Student: A phenylalanine stands out on a helix of this target, a probable Fe(2+)-trafficking protein from Chloroflexota.

The target sequence is: MTRETKTITVVQCVKLGQELPALDRPPFPGPLGQRIYDEISKYAYSQWQDQARLLINHYGLNMADPRSQEFLFEQMEAFLFDEGSGAAVAGAPVAGGKGGPARK

The starting nanobody is: QLQLVESGGGLVQAGGSLRLSCTASGFSLIMGWFRQGPGKEREFVASIFTSSSPKMYADSVKGRFTISRDNAKNTLYLQMNSLKSEDTAVYYCAAYTFNPLGSLEFDKYWGKGTRVTVSS

Folding the sequences together gives this model.
Amino acid sequence: MTRETKTITVVQCVKLGQELPALDRPPFPGPLGQRIYDEISKYAYSQWQDQARLLINHYGLNMADPRSQEFLFEQMEAFLFDEGSGAAVAGAPVAGGKGGPARK
Amino acid sequence: QLQLVESGGGLVQAGGSLRLSCTASGFSLIMGWFRQGPGKEREFVASIFTSSSPKMYADSVKGRFTISRDNAKNTLYLQMNSLKSEDTAVYYCAAYTFNPLGSLEFDKYWGKGTRVTVSS
């Protein structure tokens, strides 16, 4: 069977340090969403999605809670563009992270 | 399905001010304003998260426009000062949330828009 050649848009992925396939579109509008589209590969974004699932499980985040979504958004920016490892836990919703009530 | 309703558009003289509002039917993590001028593509204006920080603005409106929101009312605002003829556009409210049951991608929602006309 003949293979079709497709044009793949690439980005210089700042998270993974190499040219890799880009996202199909910005994940949300605005300068940060555009920056992710311009600077983050789909593979690095997938790694963020895996990290988000770990954070949700670890902290018991309720995704209907605005504070949980706000926390994950902050973790996304740090993960993709900054140091997001051990320091990311310091920004968790509420002092009671595991099993504790969410910050109001 | 999140519903967004804009209001506050109208005719205003250059140099004047106008305040747009957008009421959402429920919580949204990221809200923002876009605009589409005559014969142009829709372009980003400003965005704001659930907190009053961080806010983001297109370069063309920095210093003149201020975005804010009232989370208790699920209402987004755009204060537009020092208006110019090039600000003439239909202004759209946008909202983005994580999909709690899906791939952790943002779901996006748009309002119908409100027209702003800046006369010289």

Tutor: That is target F73. Numbering runs sequentially along each chain, without an antibody scheme. All structures and binding effects we discuss are computed, not measured. Each step ranks a binder variant against the current lead, initially the starting nanobody.

Student: After F27Y, L29I and Y96F, does the binder bind more or less avidly?

Tutor: Apparently neither; predicted binding is about unchanged, so the start stays. These are conservative mutations in the CDR1 and CDR3 loops, but neither design is placed reliably enough to compare contacts.

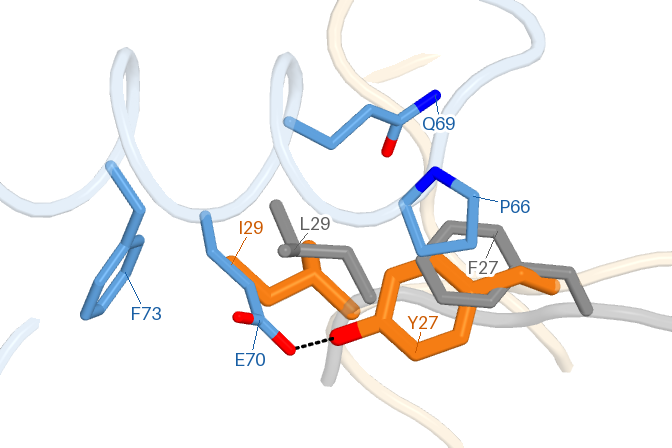
F27Y and L29I near target P66, Q69, E70 and F73, with old side chains gray, new ones orange and target residues blue. Dashes in these pictures mark polar contacts in a single prediction; the text goes by what most predictions agree on, which may be fewer bonds.

Student: Is Y96N better, worse or a tie?

Tutor: Worse, by prediction. A small amide replaces an aromatic ring, but with both poses uncertain, no particular contact explains it.

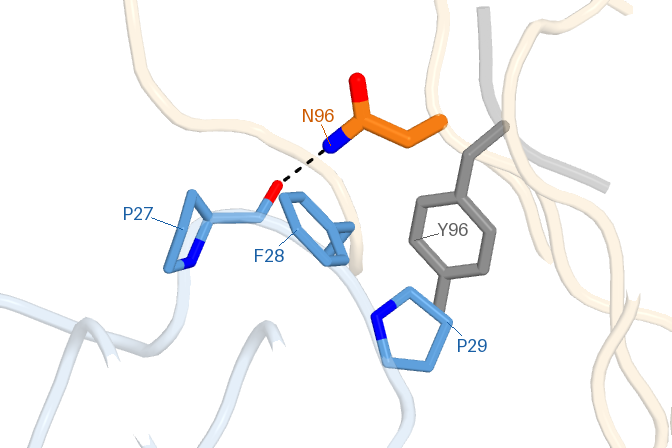
Y96N beside target P27, F28 and P29.

Student: Does the M56Y, Y96D and L104P variant gain or lose affinity?

Tutor: It loses predicted affinity. Aspartate adds charge and proline constrains CDR3, but the binding geometry remains unsettled, and so does the cause.

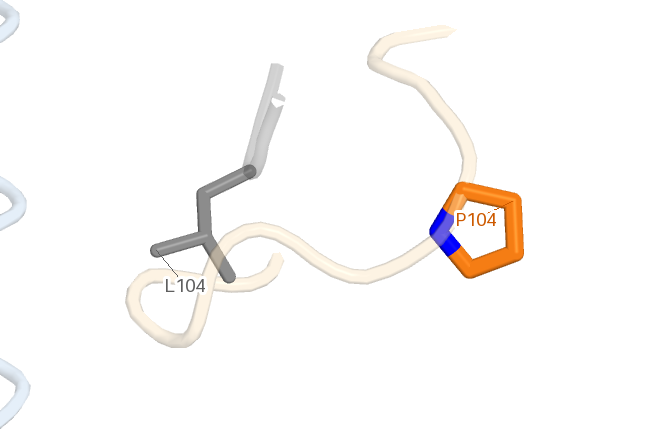
L104P, with the old binder overlaid on the new pose and no target residue close enough to draw.

Student: After K55T, E105D and K108E, is binding more or less avid?

Tutor: Far more avid, the predictions say, and this becomes the current lead. A credible pose now appears: in CDR3, D105 hydrogen-bonds to target Q49 and E108 forms a salt bridge with target R25, while binder T55 makes no lasting contact. Removing positive charge may suit a surface bearing arginines, but no mutation can be credited alone.

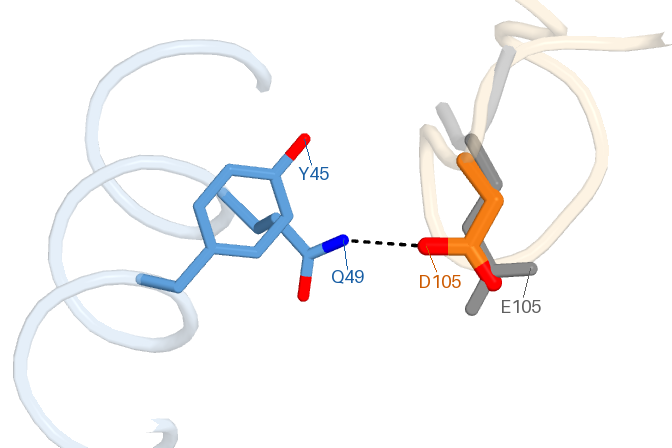
E105D beside target Y45 and Q49.

Student: How would you tag F98L with S103R: better, worse or tie?

Tutor: Worse, as modelled. In CDR3, F98 rests against target M63, Q69, L72 and F73; leucine keeps the backbone hydrogen bond to Q69 but packs only against M63 and L72. Binder R103 adds a hydrogen bond to target Q49 beyond the existing backbone one, apparently without compensating.

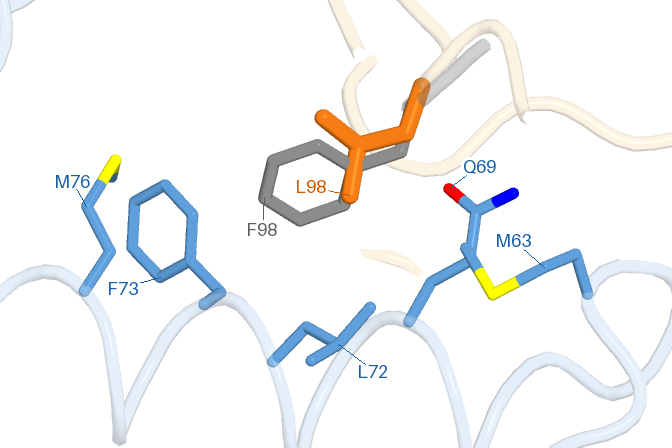
F98L among target M63, Q69, L72, F73 and M76.

Student: Tell me whether P54T gains or loses affinity.

Tutor: It gains greatly in predicted affinity and becomes the current lead. Neither residue at this CDR2 position steadily touches the target. Elsewhere, binder F27 moves from target Q69 to A64, binder F34 meets target G30, and binder F49 meets target E70. Binder I30 loses its packing against target F28, and the E108 salt bridge disappears. Removing proline may let the binder settle differently, though that is inference.

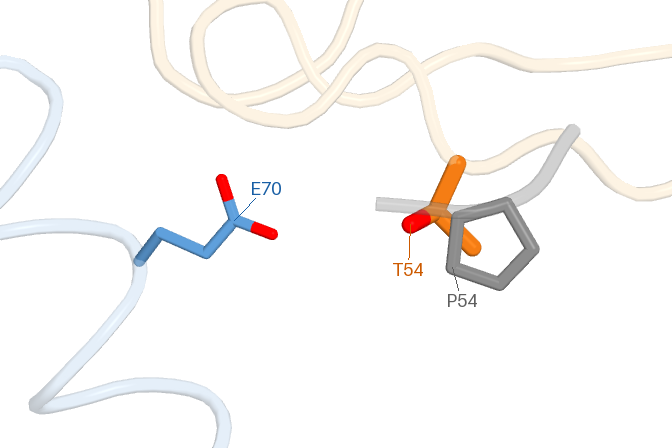
P54T near target E70, with the old binder overlaid on the new pose.

Student: Does F106T bind more or less avidly?

Tutor: Far less avidly, by prediction. In CDR3, F106 spans target P27, F28, F73 and M76. Threonine keeps F28 and hydrogen-bonds to the P27 backbone, but seems too small to fill this hydrophobic patch between loop and helix.

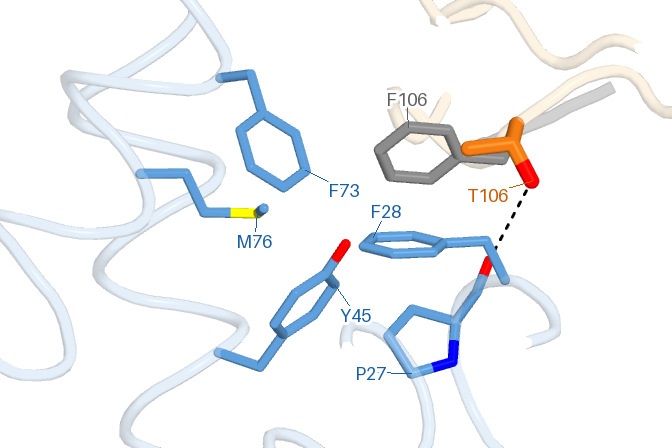
F106T among target P27, F28, Y45, F73 and M76.

Student: Better, worse or tie for F27L with Y96F?

Tutor: Better in the predictions, so both enter the current lead. L27 keeps target P66 but leaves A64, and binder T50 also reaches P66. F96 still lies against target F28 and P29, without tyrosine's hydrogen bond to the P29 backbone. That bond looks dispensable, though either mutation could supply the gain.

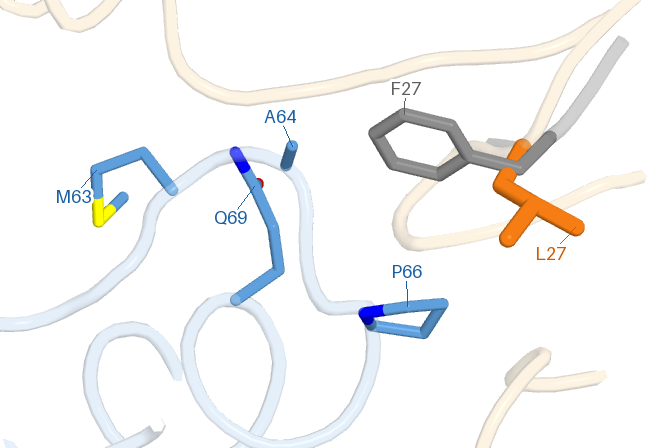
F27L near target M63, A64, P66 and Q69.

Student: Does F96L gain or lose affinity?

Tutor: Neither; computed affinity is about the same, and F96 stays. Leucine gives up target P29 but retains F28, suggesting that a smaller hydrophobic side chain suffices here.

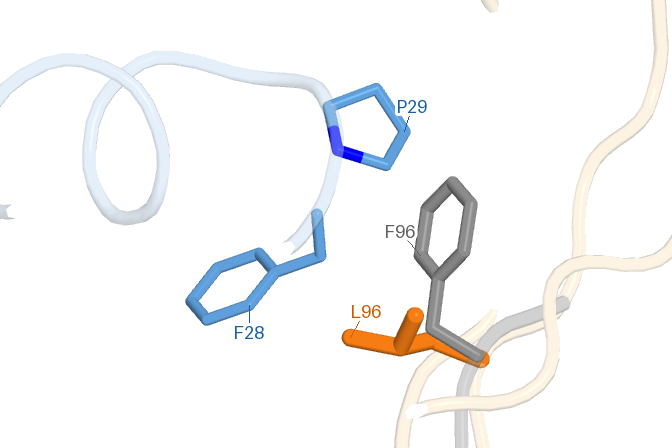
F96L beside target F28 and P29.

Student: After M56Y and L104A, is binding more or less avid?

Tutor: Far less avid, as modelled. L104 lies along a target helix, touching Q49, A52, R53 and I56; alanine holds none of them. Binder position 56 keeps target L32 but loses P31, and other contacts rearrange. Losing leucine's reach is a plausible cause, although tyrosine may contribute.

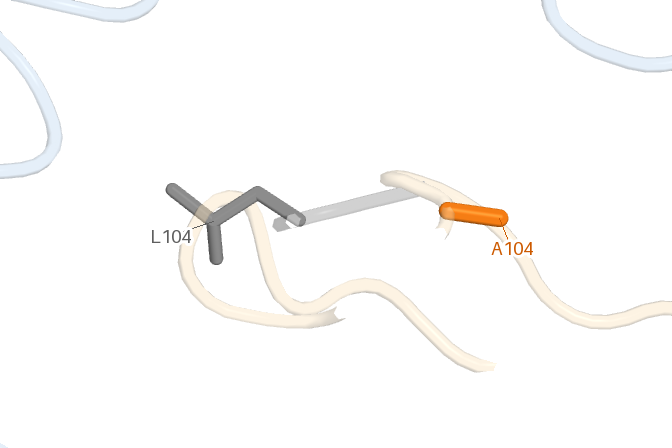
L104A, with the old binder superimposed on the new pose and no target residue near enough to show.

Student: Which tag fits F49Y: better, worse or tie?

Tutor: Worse, by prediction. In CDR2, F49 contacts target L32, E70 and F73, and tyrosine loses L32. Its added hydroxyl probably fits poorly in this largely nonpolar spot.

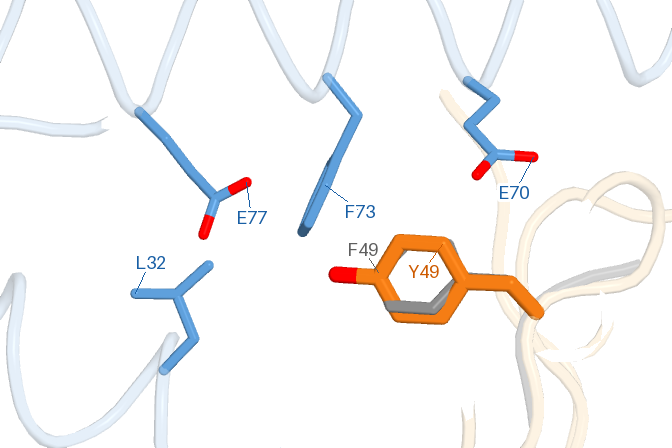
F49Y among target L32, E70, F73 and E77.

Student: Tell me whether G102Y gains or loses affinity.

Tutor: Neither; predicted affinity holds roughly level, so glycine stays. The backbone hydrogen bond to target R53 persists, and the new ring leans on that arginine without evident benefit.

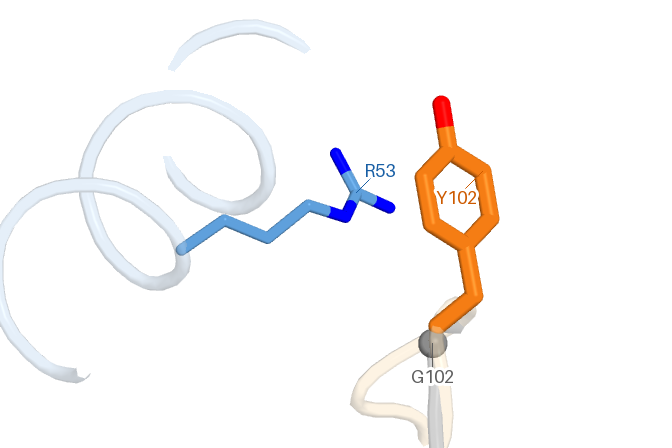
G102Y beside target R53.

Student: With S28G, I30T and F98L, does it bind more or less avidly?

Tutor: Far less avidly, the predictions suggest. Position 28 grazes target P66 either way, while T30 loses isoleucine's light contacts with target F28, L32 and F73. L98 gives up packing against target Q69, F73 and M76. The hydrophobic losses around F73 may add up, but their shares are unknown.

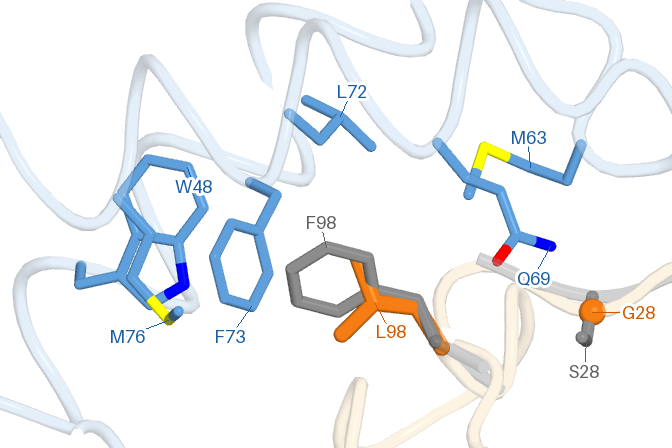
F98L and S28G, with target W48, M63, Q69, L72, F73 and M76.

Student: Is F98M with F106I better, worse or a tie?

Tutor: Far worse, as computed. M98 keeps most of the ring's contacts but loses target M76. I106 retains only target F28, leaving P27, F73 and M76. Both replacements are hydrophobic, so size and shape probably matter too.

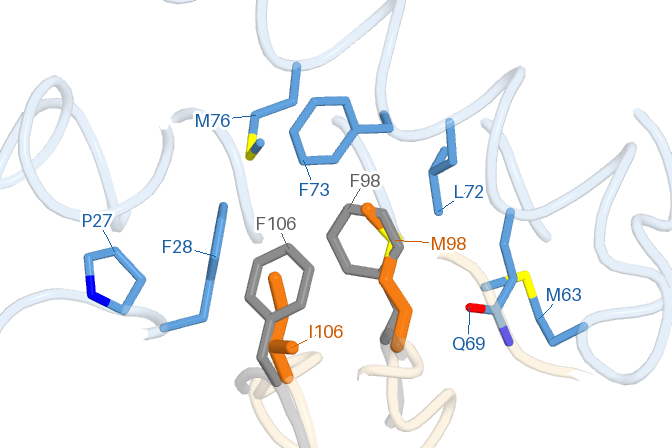
F98M and F106I among target P27, F28, M63, Q69, L72, F73 and M76.

Student: Does F98A gain or lose affinity?

Tutor: It loses a great deal of predicted affinity. The ring that spans target M63, Q69, L72, F73 and M76 is gone, and the binder can no longer be placed reliably. This lone mutation suggests F98 is an anchor.

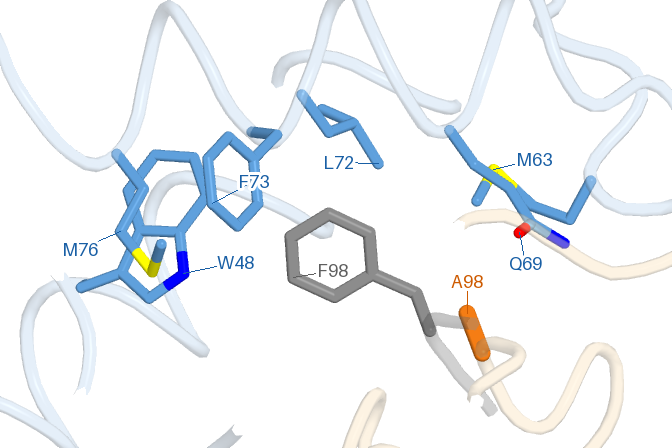
F98A with target W48, M63, Q69, L72, F73 and M76.

Student: After T97N and F98V, is binding more or less avid?

Tutor: Less avid, by prediction. N97 touches target Q69 but lacks threonine's hydrogen bond to it. V98 keeps its backbone bond to Q69 yet packs only against target M63. Either loss could matter.

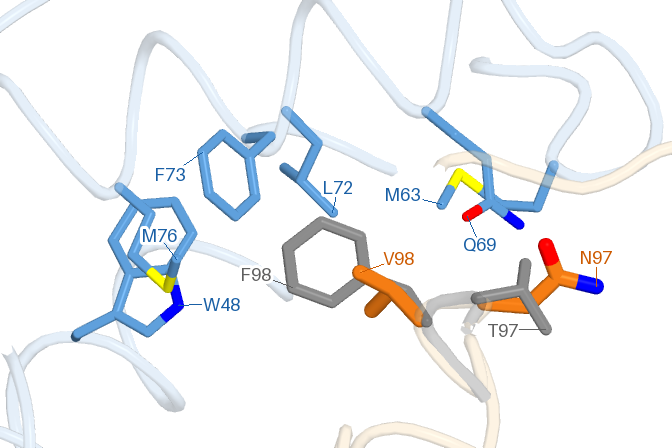
F98V and T97N near target W48, M63, Q69, L72, F73 and M76.

Student: How would you tag S52D: better, worse or tie?

Tutor: Worse, as modelled. In CDR2, S52 hydrogen-bonds to target E70 through both backbone and side chain. Aspartate instead puts a negative charge beside that glutamate. Repulsion may also explain why binder F49 leaves E70, and binder T50 and S51 leave target P66.

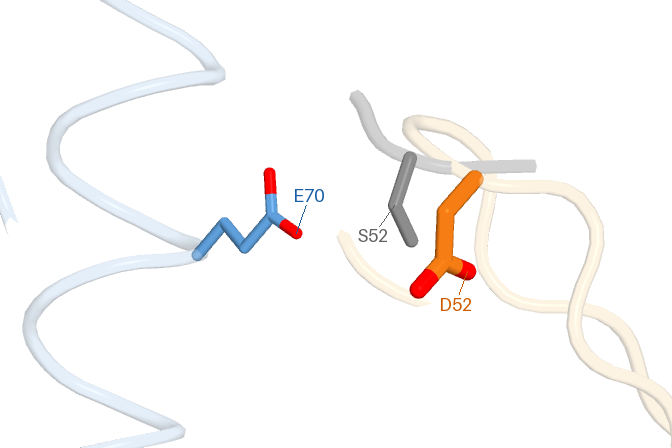
S52D beside target E70.

Student: Which design ranks highest overall?

Tutor: The one carrying F27L, P54T, K55T, Y96F, E105D and K108E. It is predicted to bind far better than the start, with a confidently modelled interface.

Its sequence is: QLQLVESGGGLVQAGGSLRLSCTASGLSLIMGWFRQGPGKEREFVASIFTSSSTTMYADSVKGRFTISRDNAKNTLYLQMNSLKSEDTAVYYCAAFTFNPLGSLDFDEYWGKGTRVTVSS

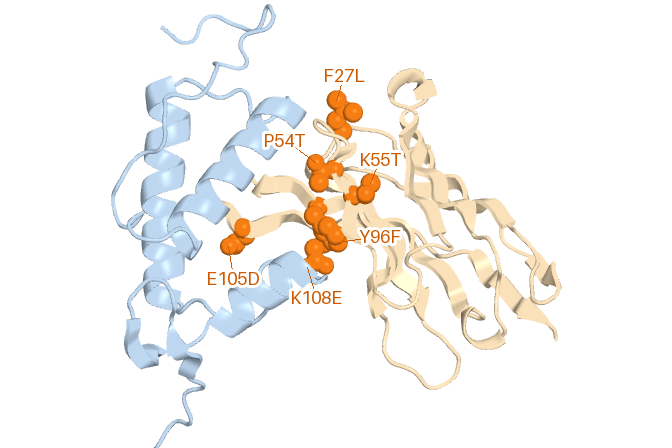
The final complex, with the target pale blue, the binder pale orange and side chains differing from the start as orange spheres.

Student: What does this target want from a binder?

Tutor: The predictions favor hydrophobic packing around target F73, with phenylalanines at binder positions 49, 98 and 106. They also favor leucine at 104 along the target helix bearing A52 and I56, and a hydrophobic residue at 96 against target F28, where phenylalanine and leucine both serve. Small hydroxyl-bearing residues supply hydrogen bonds, binder S52 to target E70 and binder T97 to target Q69. Threonine is preferred to proline at binder position 54, despite making no steady contact.

They argue against shrinking binder F98 or F106, and probably L104, against adding a hydroxyl to F49, and against placing negative charge beside target E70.